# Tuning a minibinder against a bacterial autotransporter

Our target was an autotransporter from Pseudomonas amygdali pv. ulmi, possibly a single domain of it: MNPLFKLSPLAFAVTLALLPDAQAADYVLTNGQETFNSDRVIDGSIEVRSTDGNTSSLTINSGATVTSEGGNIVGQASSTGVNPAQASVIVEGAGSRWVVPRTSFVLGNTIVVGGVGQGDLNVRNGGQVSVRDLDLGEVNGYRSNEFSNAQLLVSGQNSLVDAVNIEAGGVFVYRSSITANDGGKINSQQVDIDSVVNLSGAGTAGTTVARSETETTLLSITAQY

The site spanned strands and loops, mixing acidic side chains with valines and aromatic rings.

We began with this helical, 86-residue minibinder: SVQGDMERFFERFGPIAELLQSKDPADVREGKAQLKALLREYAQYLGTFARNLIIVLDKPIDEPFSPKVMKRLRRKLRRKFERAMQ

In silico complex, binder last:
Amino acid sequence: MNPLFKLSPLAFAVTLALLPDAQAADYVLTNGQETFNSDRVIDGSIEVRSTDGNTSSLTINSGATVTSEGGNIVGQASSTGVNPAQASVIVEGAGSRWVVPRTSFVLGNTIVVGGVGQGDLNVRNGGQVSVRDLDLGEVNGYRSNEFSNAQLLVSGQNSLVDAVNIEAGGVFVYRSSITANDGGKINSQQVDIDSVVNLSGAGTAGTTVARSETETTLLSITAQY
Amino acid sequence: SVQGDMERFFERFGPIAELLQSKDPADVREGKAQLKALLREYAQYLGTFARNLIIVLDKPIDEPFSPKVMKRLRRKLRRKFERAMQ
């Protein structure tokens, strides 16, 4: 038996009573590279951030289940289009999962990719993501010449993104892409798209995108929309 | 209730939206300041969107928000409240 991060009922009660104020604590990775290869529960959001042309990436592999209350994958947009910062989460390999529980109705339950700039969520080789809300490009860059992009790639057999709601498109200038190929699958109840979506499949391998009514709105094609 | 909070938010958002669309840069700066305060007040429904939008509003750029930007901003804000009601 492996009661990960659990206390006995008595020890838990004493520990909780001794804490000053219980607070959600985000996991923050800035300009760094990390791998989660064993189960983790983050009582807060997973925040993967990059600045100043750097990279930042979090990989979930080796059959790990990582649970968090949300996610935010943000590479700082470049106002010149040169050396934009890159932020990525990769979920790969059989049994590897990023799970954002769907139990809150007030806050959280969202993974944001490229919210104020660039971001990549890459689910591959049997990796899986489960979330209520997946947002590609919430706000993006303020100026029309800021280079920003949000990418979702779901690739390989048994790779899955399962999201109740998927929204693509930002407030300002934005570009996003959603790609499912080589047996990757995206399952959703509602998809709202305000930007260009690139859908592709591996030749004879099935690729499925679950969609609801698509609203044709502002397109974030290239840096100049 | 979330519905009531959404209605109050958008009542207050109306005048802010007018400032954001003004040709006067001072009005745009004031609209951005008021919007940031409003976003913080309702952060419980807006989550990461509020934080990300504040980061962008903090940029020293006082161009009026275009009709496209305003349409998308209203839509995003509405969707965040609607998702909180799910």

All structures and binding changes here were computed, not measured, and reflect how a structure prediction model judged each interface. Each trial altered the parent sequence, the best design so far, and only improvements were carried forward.

## 1. V69T

V69T, in the binder's fourth helix, left predicted affinity about the same. Threonine has nearly the shape of valine, and both rested against target F172.

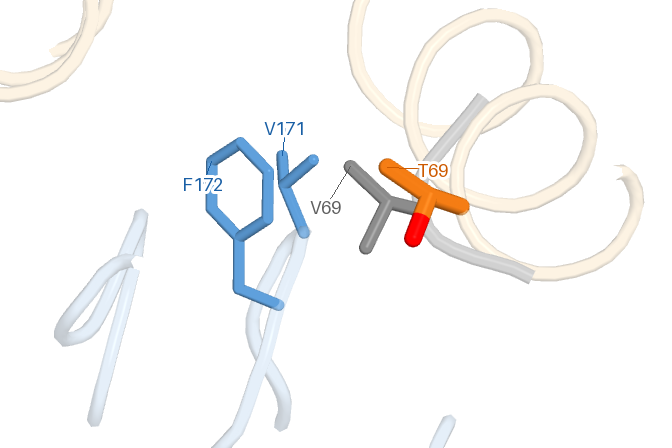
V69T beside target V171 and F172, with the old side chain gray, the new one orange and the target's residues blue. Only one of the repeated predictions is pictured each time, with dashes for its possible hydrogen bonds; only those that persist from model to model count as bonds in the text.

## 2. R79K

Further along helix 4, R79K made no appreciable difference to predicted binding. Arginine had formed salt bridges with target E167 and D194, whereas lysine paired with D192. This acidic patch apparently offered alternative partners.

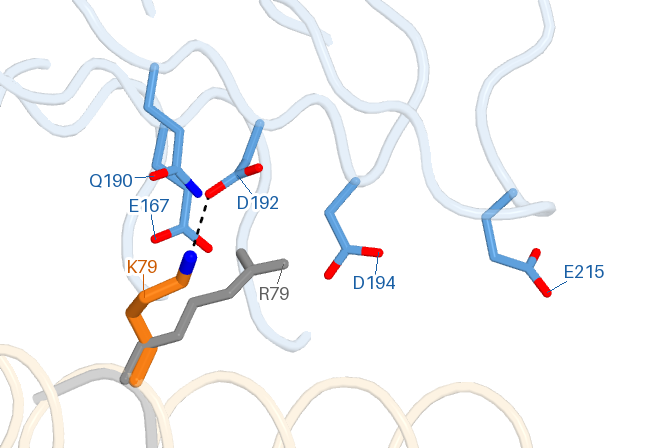
R79K with target E167, Q190, D192, D194 and E215.

## 3. A43G

A43G, in helix 2, was predicted to be neutral. Alanine and glycine both only grazed target L107, so there was probably little to lose.

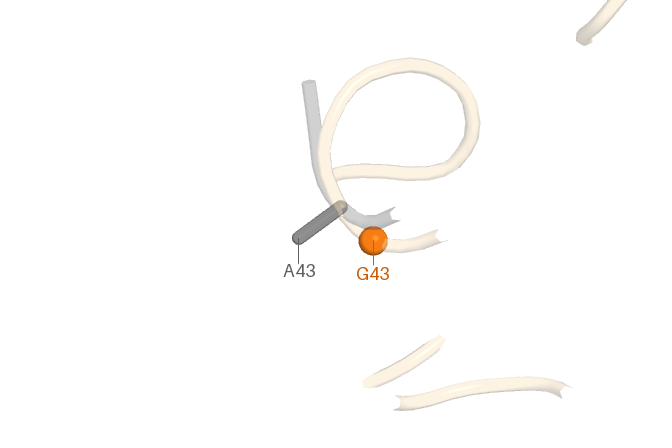
A43G, with no target residue close enough to draw.

## 4. R83A

With R83A, in helix 4, predicted affinity decreased. Arginine had formed salt bridges with target D133, D135 and E167, while alanine merely brushed the surface. Binder R72, K76 and R79 picked up new salt bridges, but these seemingly could not replace the long, positive side chain.

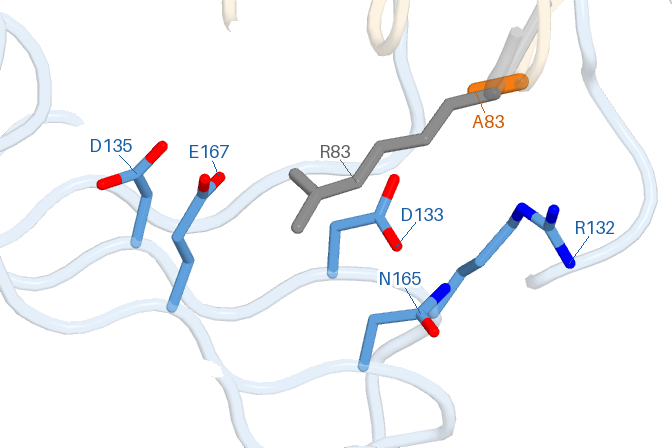
R83A with target R132, D133, D135, N165 and E167.

## 5. E63A

The loop mutation E63A brought neither a predicted gain nor a loss. Glutamate had only skimmed target Y142 and R143, which suggests its charge contributed little.

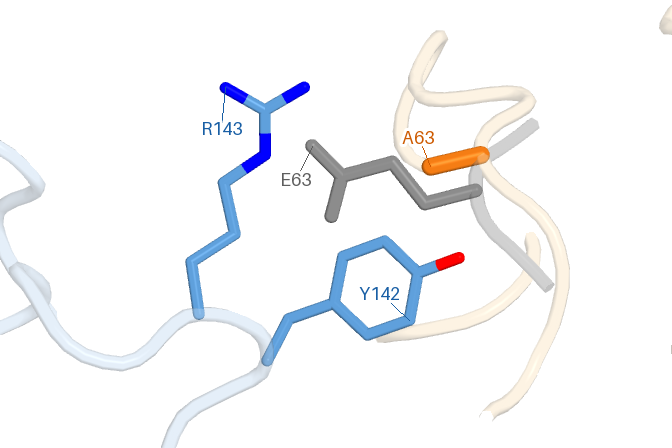
E63A near target Y142 and R143.

## 6. K68E

K68E reversed a charge in helix 4, and predicted affinity held steady. Neither side chain kept a consistent contact with the target in this comparison, which may explain the tolerance.

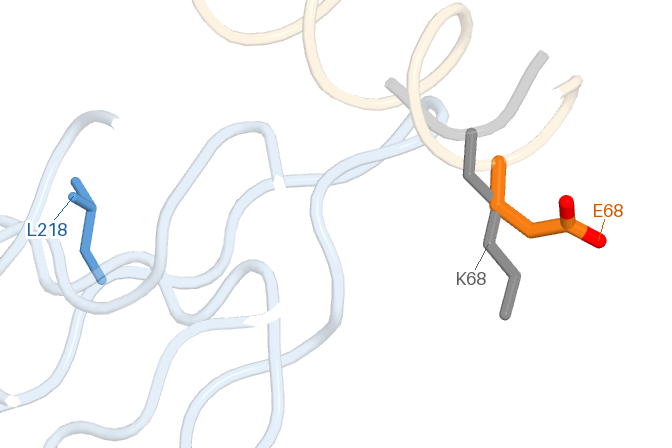
K68E with target L218.

## 7. I55E

I55E, in helix 3, was predicted to stabilize the complex. Isoleucine had found no lasting partner, but glutamate formed a salt bridge with target R49 and lay against V116.

Notice the neighbours, too. Binder R51 no longer sat close to the like charge of target R49 and paired with D26, while binder N52 gained a hydrogen bond to target N72. Better charge matching was the likely benefit, and E55 entered the parent sequence.

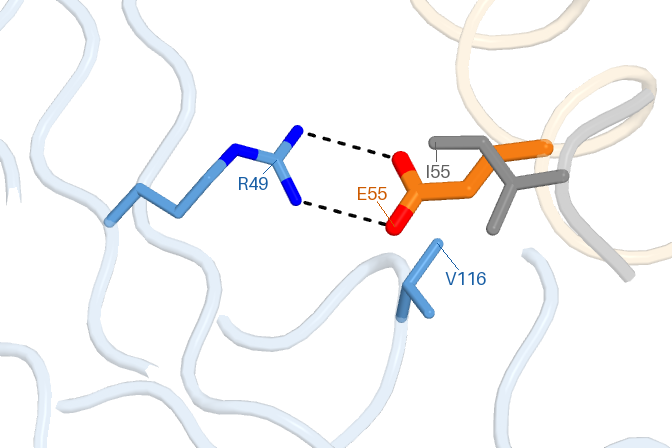
I55E with target R49 and V116.

## 8. K59Q

Predicted affinity increased with K59Q, in the loop after helix 3. Lysine's salt bridge to target E146 disappeared, but glutamine settled against Y142 and hydrogen-bonded to R143. Binder K32 also gained a hydrogen bond to target Y142, although binder V56 lost contact with F172.

A neutral amide may suit the surroundings of an arginine better than another positive charge does. This mutation was kept.

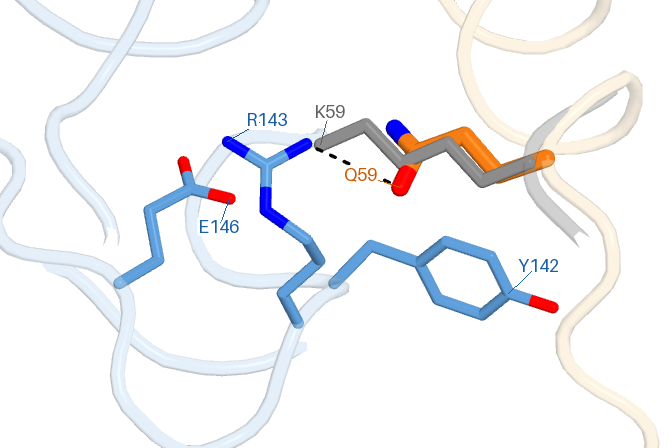
K59Q with target Y142, R143 and E146.

## 9. T48L

Back in helix 3, T48L gave a predicted gain and joined the parent sequence. Leucine met target N72 and V112, just as threonine had, and binder L53 now reached target F172. The longer, nonpolar side chain plausibly covered the same patch more fully.

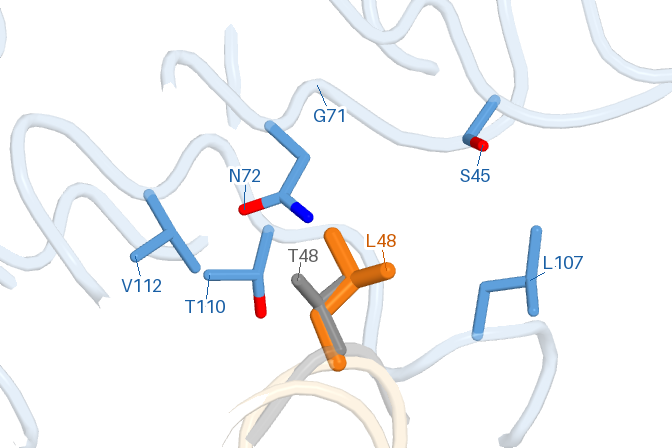
T48L with target S45, G71, N72, L107, T110 and V112.

## 10. L73F

L73F, in helix 4, left the complex's predicted stability essentially unchanged. Both side chains leaned on target V171, and the larger ring found no additional partner. Leucine stayed.

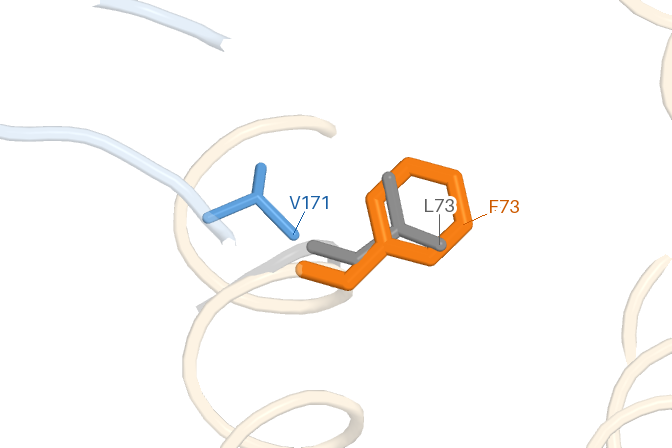
L73F beside target V171.

## 11. F49E

F49E, in helix 3, caused a large predicted loss. Phenylalanine had lain across target E138, V139 and V171. Glutamate gave up the valine contacts and placed a negative charge near target D135 and E138. Lost hydrophobic packing and charge repulsion probably compounded each other.

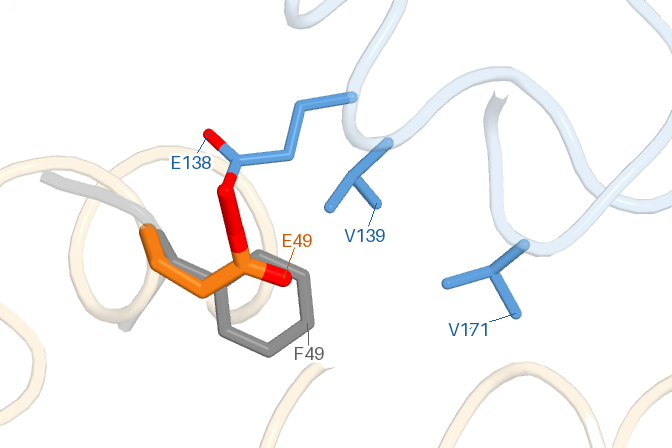
F49E with target E138, V139 and V171.

## 12. F49Y

At the same position, F49Y was predicted to destabilize the complex, though less severely. Tyrosine retained target E138 and V139 but lost V171. The contacts from binder K32 to target Y142 and from binder L53 to target F172 also vanished. An aromatic ring alone seemed insufficient, perhaps because the added hydroxyl shifted its fit.

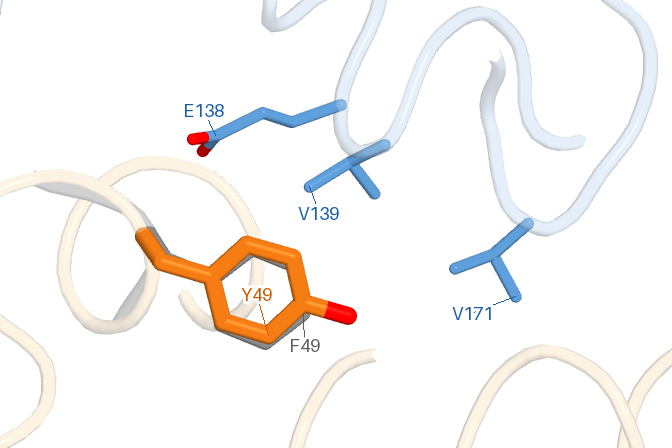
F49Y with target E138, V139 and V171.

## 13. E55I

E55I restored the original isoleucine, and predicted affinity decreased. Contact with target V116 survived, but the salt bridge to R49 was gone, and binder R51 again sat near that positive residue. This supported the idea that glutamate's charge was what had helped.

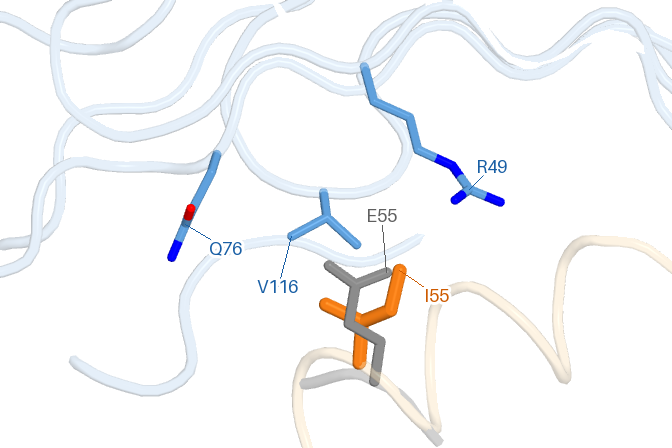
E55I with target R49, Q76 and V116.

## 14. A84V

Near the end of helix 4, A84V had little effect on predicted binding. Valine reached target F105, where alanine had no consistent partner, but that extra contact apparently counted for little.

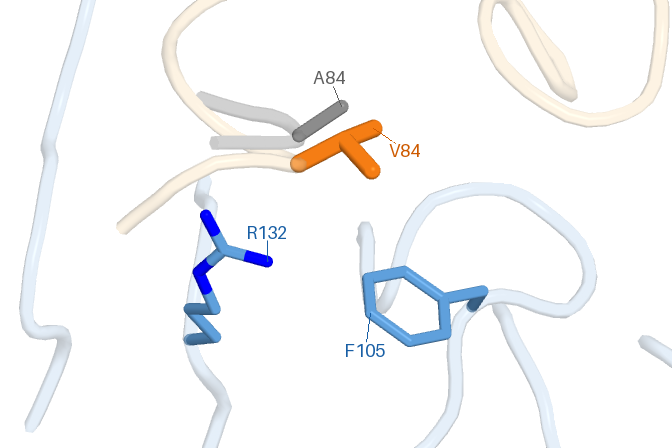
A84V with target F105 and R132.

## 15. R79N

Predicted affinity stayed level with R79N. Salt bridges to target E167 and E213 gave way to hydrogen bonds with E167 and D192. Recall that lysine was also tolerated here, so a polar side chain seemed sufficient, even without a charge.

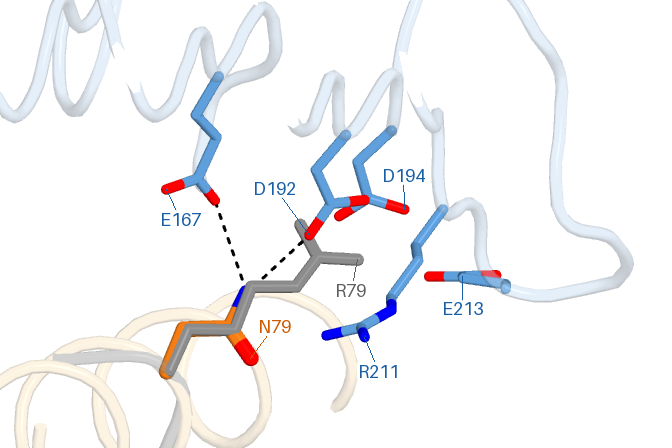
R79N with target E167, D192, D194, R211 and E213.

## 16. V69Y

V69Y was predicted to destabilize the complex greatly. Tyrosine kept target F172 and added V171, but contacts rearranged elsewhere. Although some new ones formed, binder K32, L53 and E55 lost their hold on target Y142, F172 and V116, respectively. Since the similarly sized threonine had been tolerated in place of valine, the bulky ring may have pushed the binder out of position.

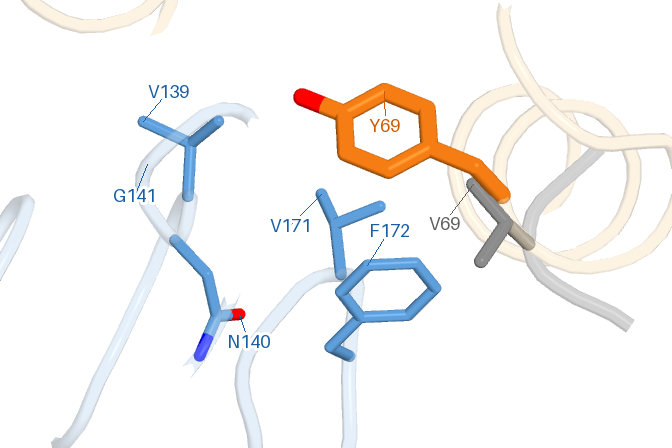
V69Y with target V139, N140, G141, V171 and F172.

## 17. L48V

L48V produced a predicted loss. Valine still touched target N72 and V112, so the contacts alone did not explain it. Valine and threonine are both short and branch next to the backbone, however, and both trailed leucine. Reach or helix preference may therefore have mattered more than hydrophobicity alone.

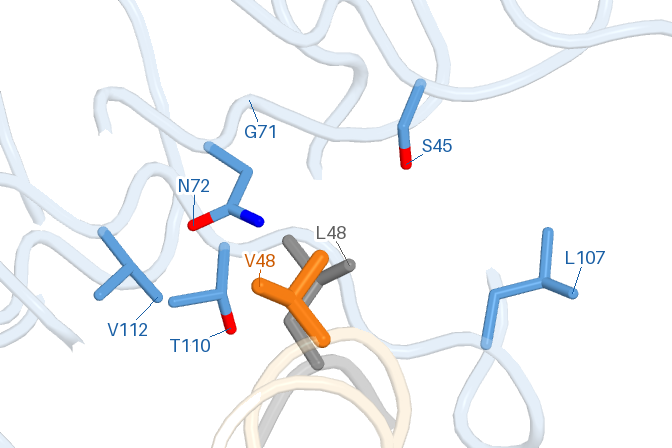
L48V with target S45, G71, N72, L107, T110 and V112.

## What this target wants

The best design combined T48L/I55E/K59Q. It showed a large predicted gain over the start, with a confidently modelled interface.

Here is its sequence: SVQGDMERFFERFGPIAELLQSKDPADVREGKAQLKALLREYAQYLGLFARNLIEVLDQPIDEPFSPKVMKRLRRKLRRKFERAMQ

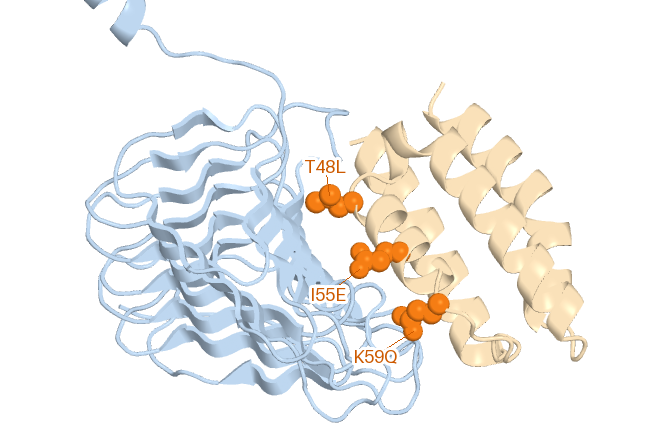
The final complex, with the target pale blue, the binder pale orange and the side chains of T48L/I55E/K59Q as orange spheres.

So what should we take away? The predictions favored a closely fitted nonpolar centre. That meant leucine at binder position 48 against target N72 and V112, phenylalanine at 49 across target V139 and V171, and a compact side chain at 69 beside target F172. Binder L53, V56 and F65 extended this surface, though they were never varied.

Around that centre, the predictions favored locally matched polar groups: glutamate at 55 facing target R49, glutamine at 59 beside target Y142 and R143, and arginine at 83 toward the acidic strands. Binder R75, K76 and K80 also formed salt bridges, and R72 hydrogen-bonded to the target's backbone, but none of these was tested. Position 79 accepted both polar replacements, while 43, 63, 68, 73 and 84 tolerated the mutations tried.

The changes to avoid, by these predictions, were an acid or a ring hydroxyl at 49, a bulky ring at 69, a short branched residue at 48, and nonpolar replacements for the charges at 55 and 83.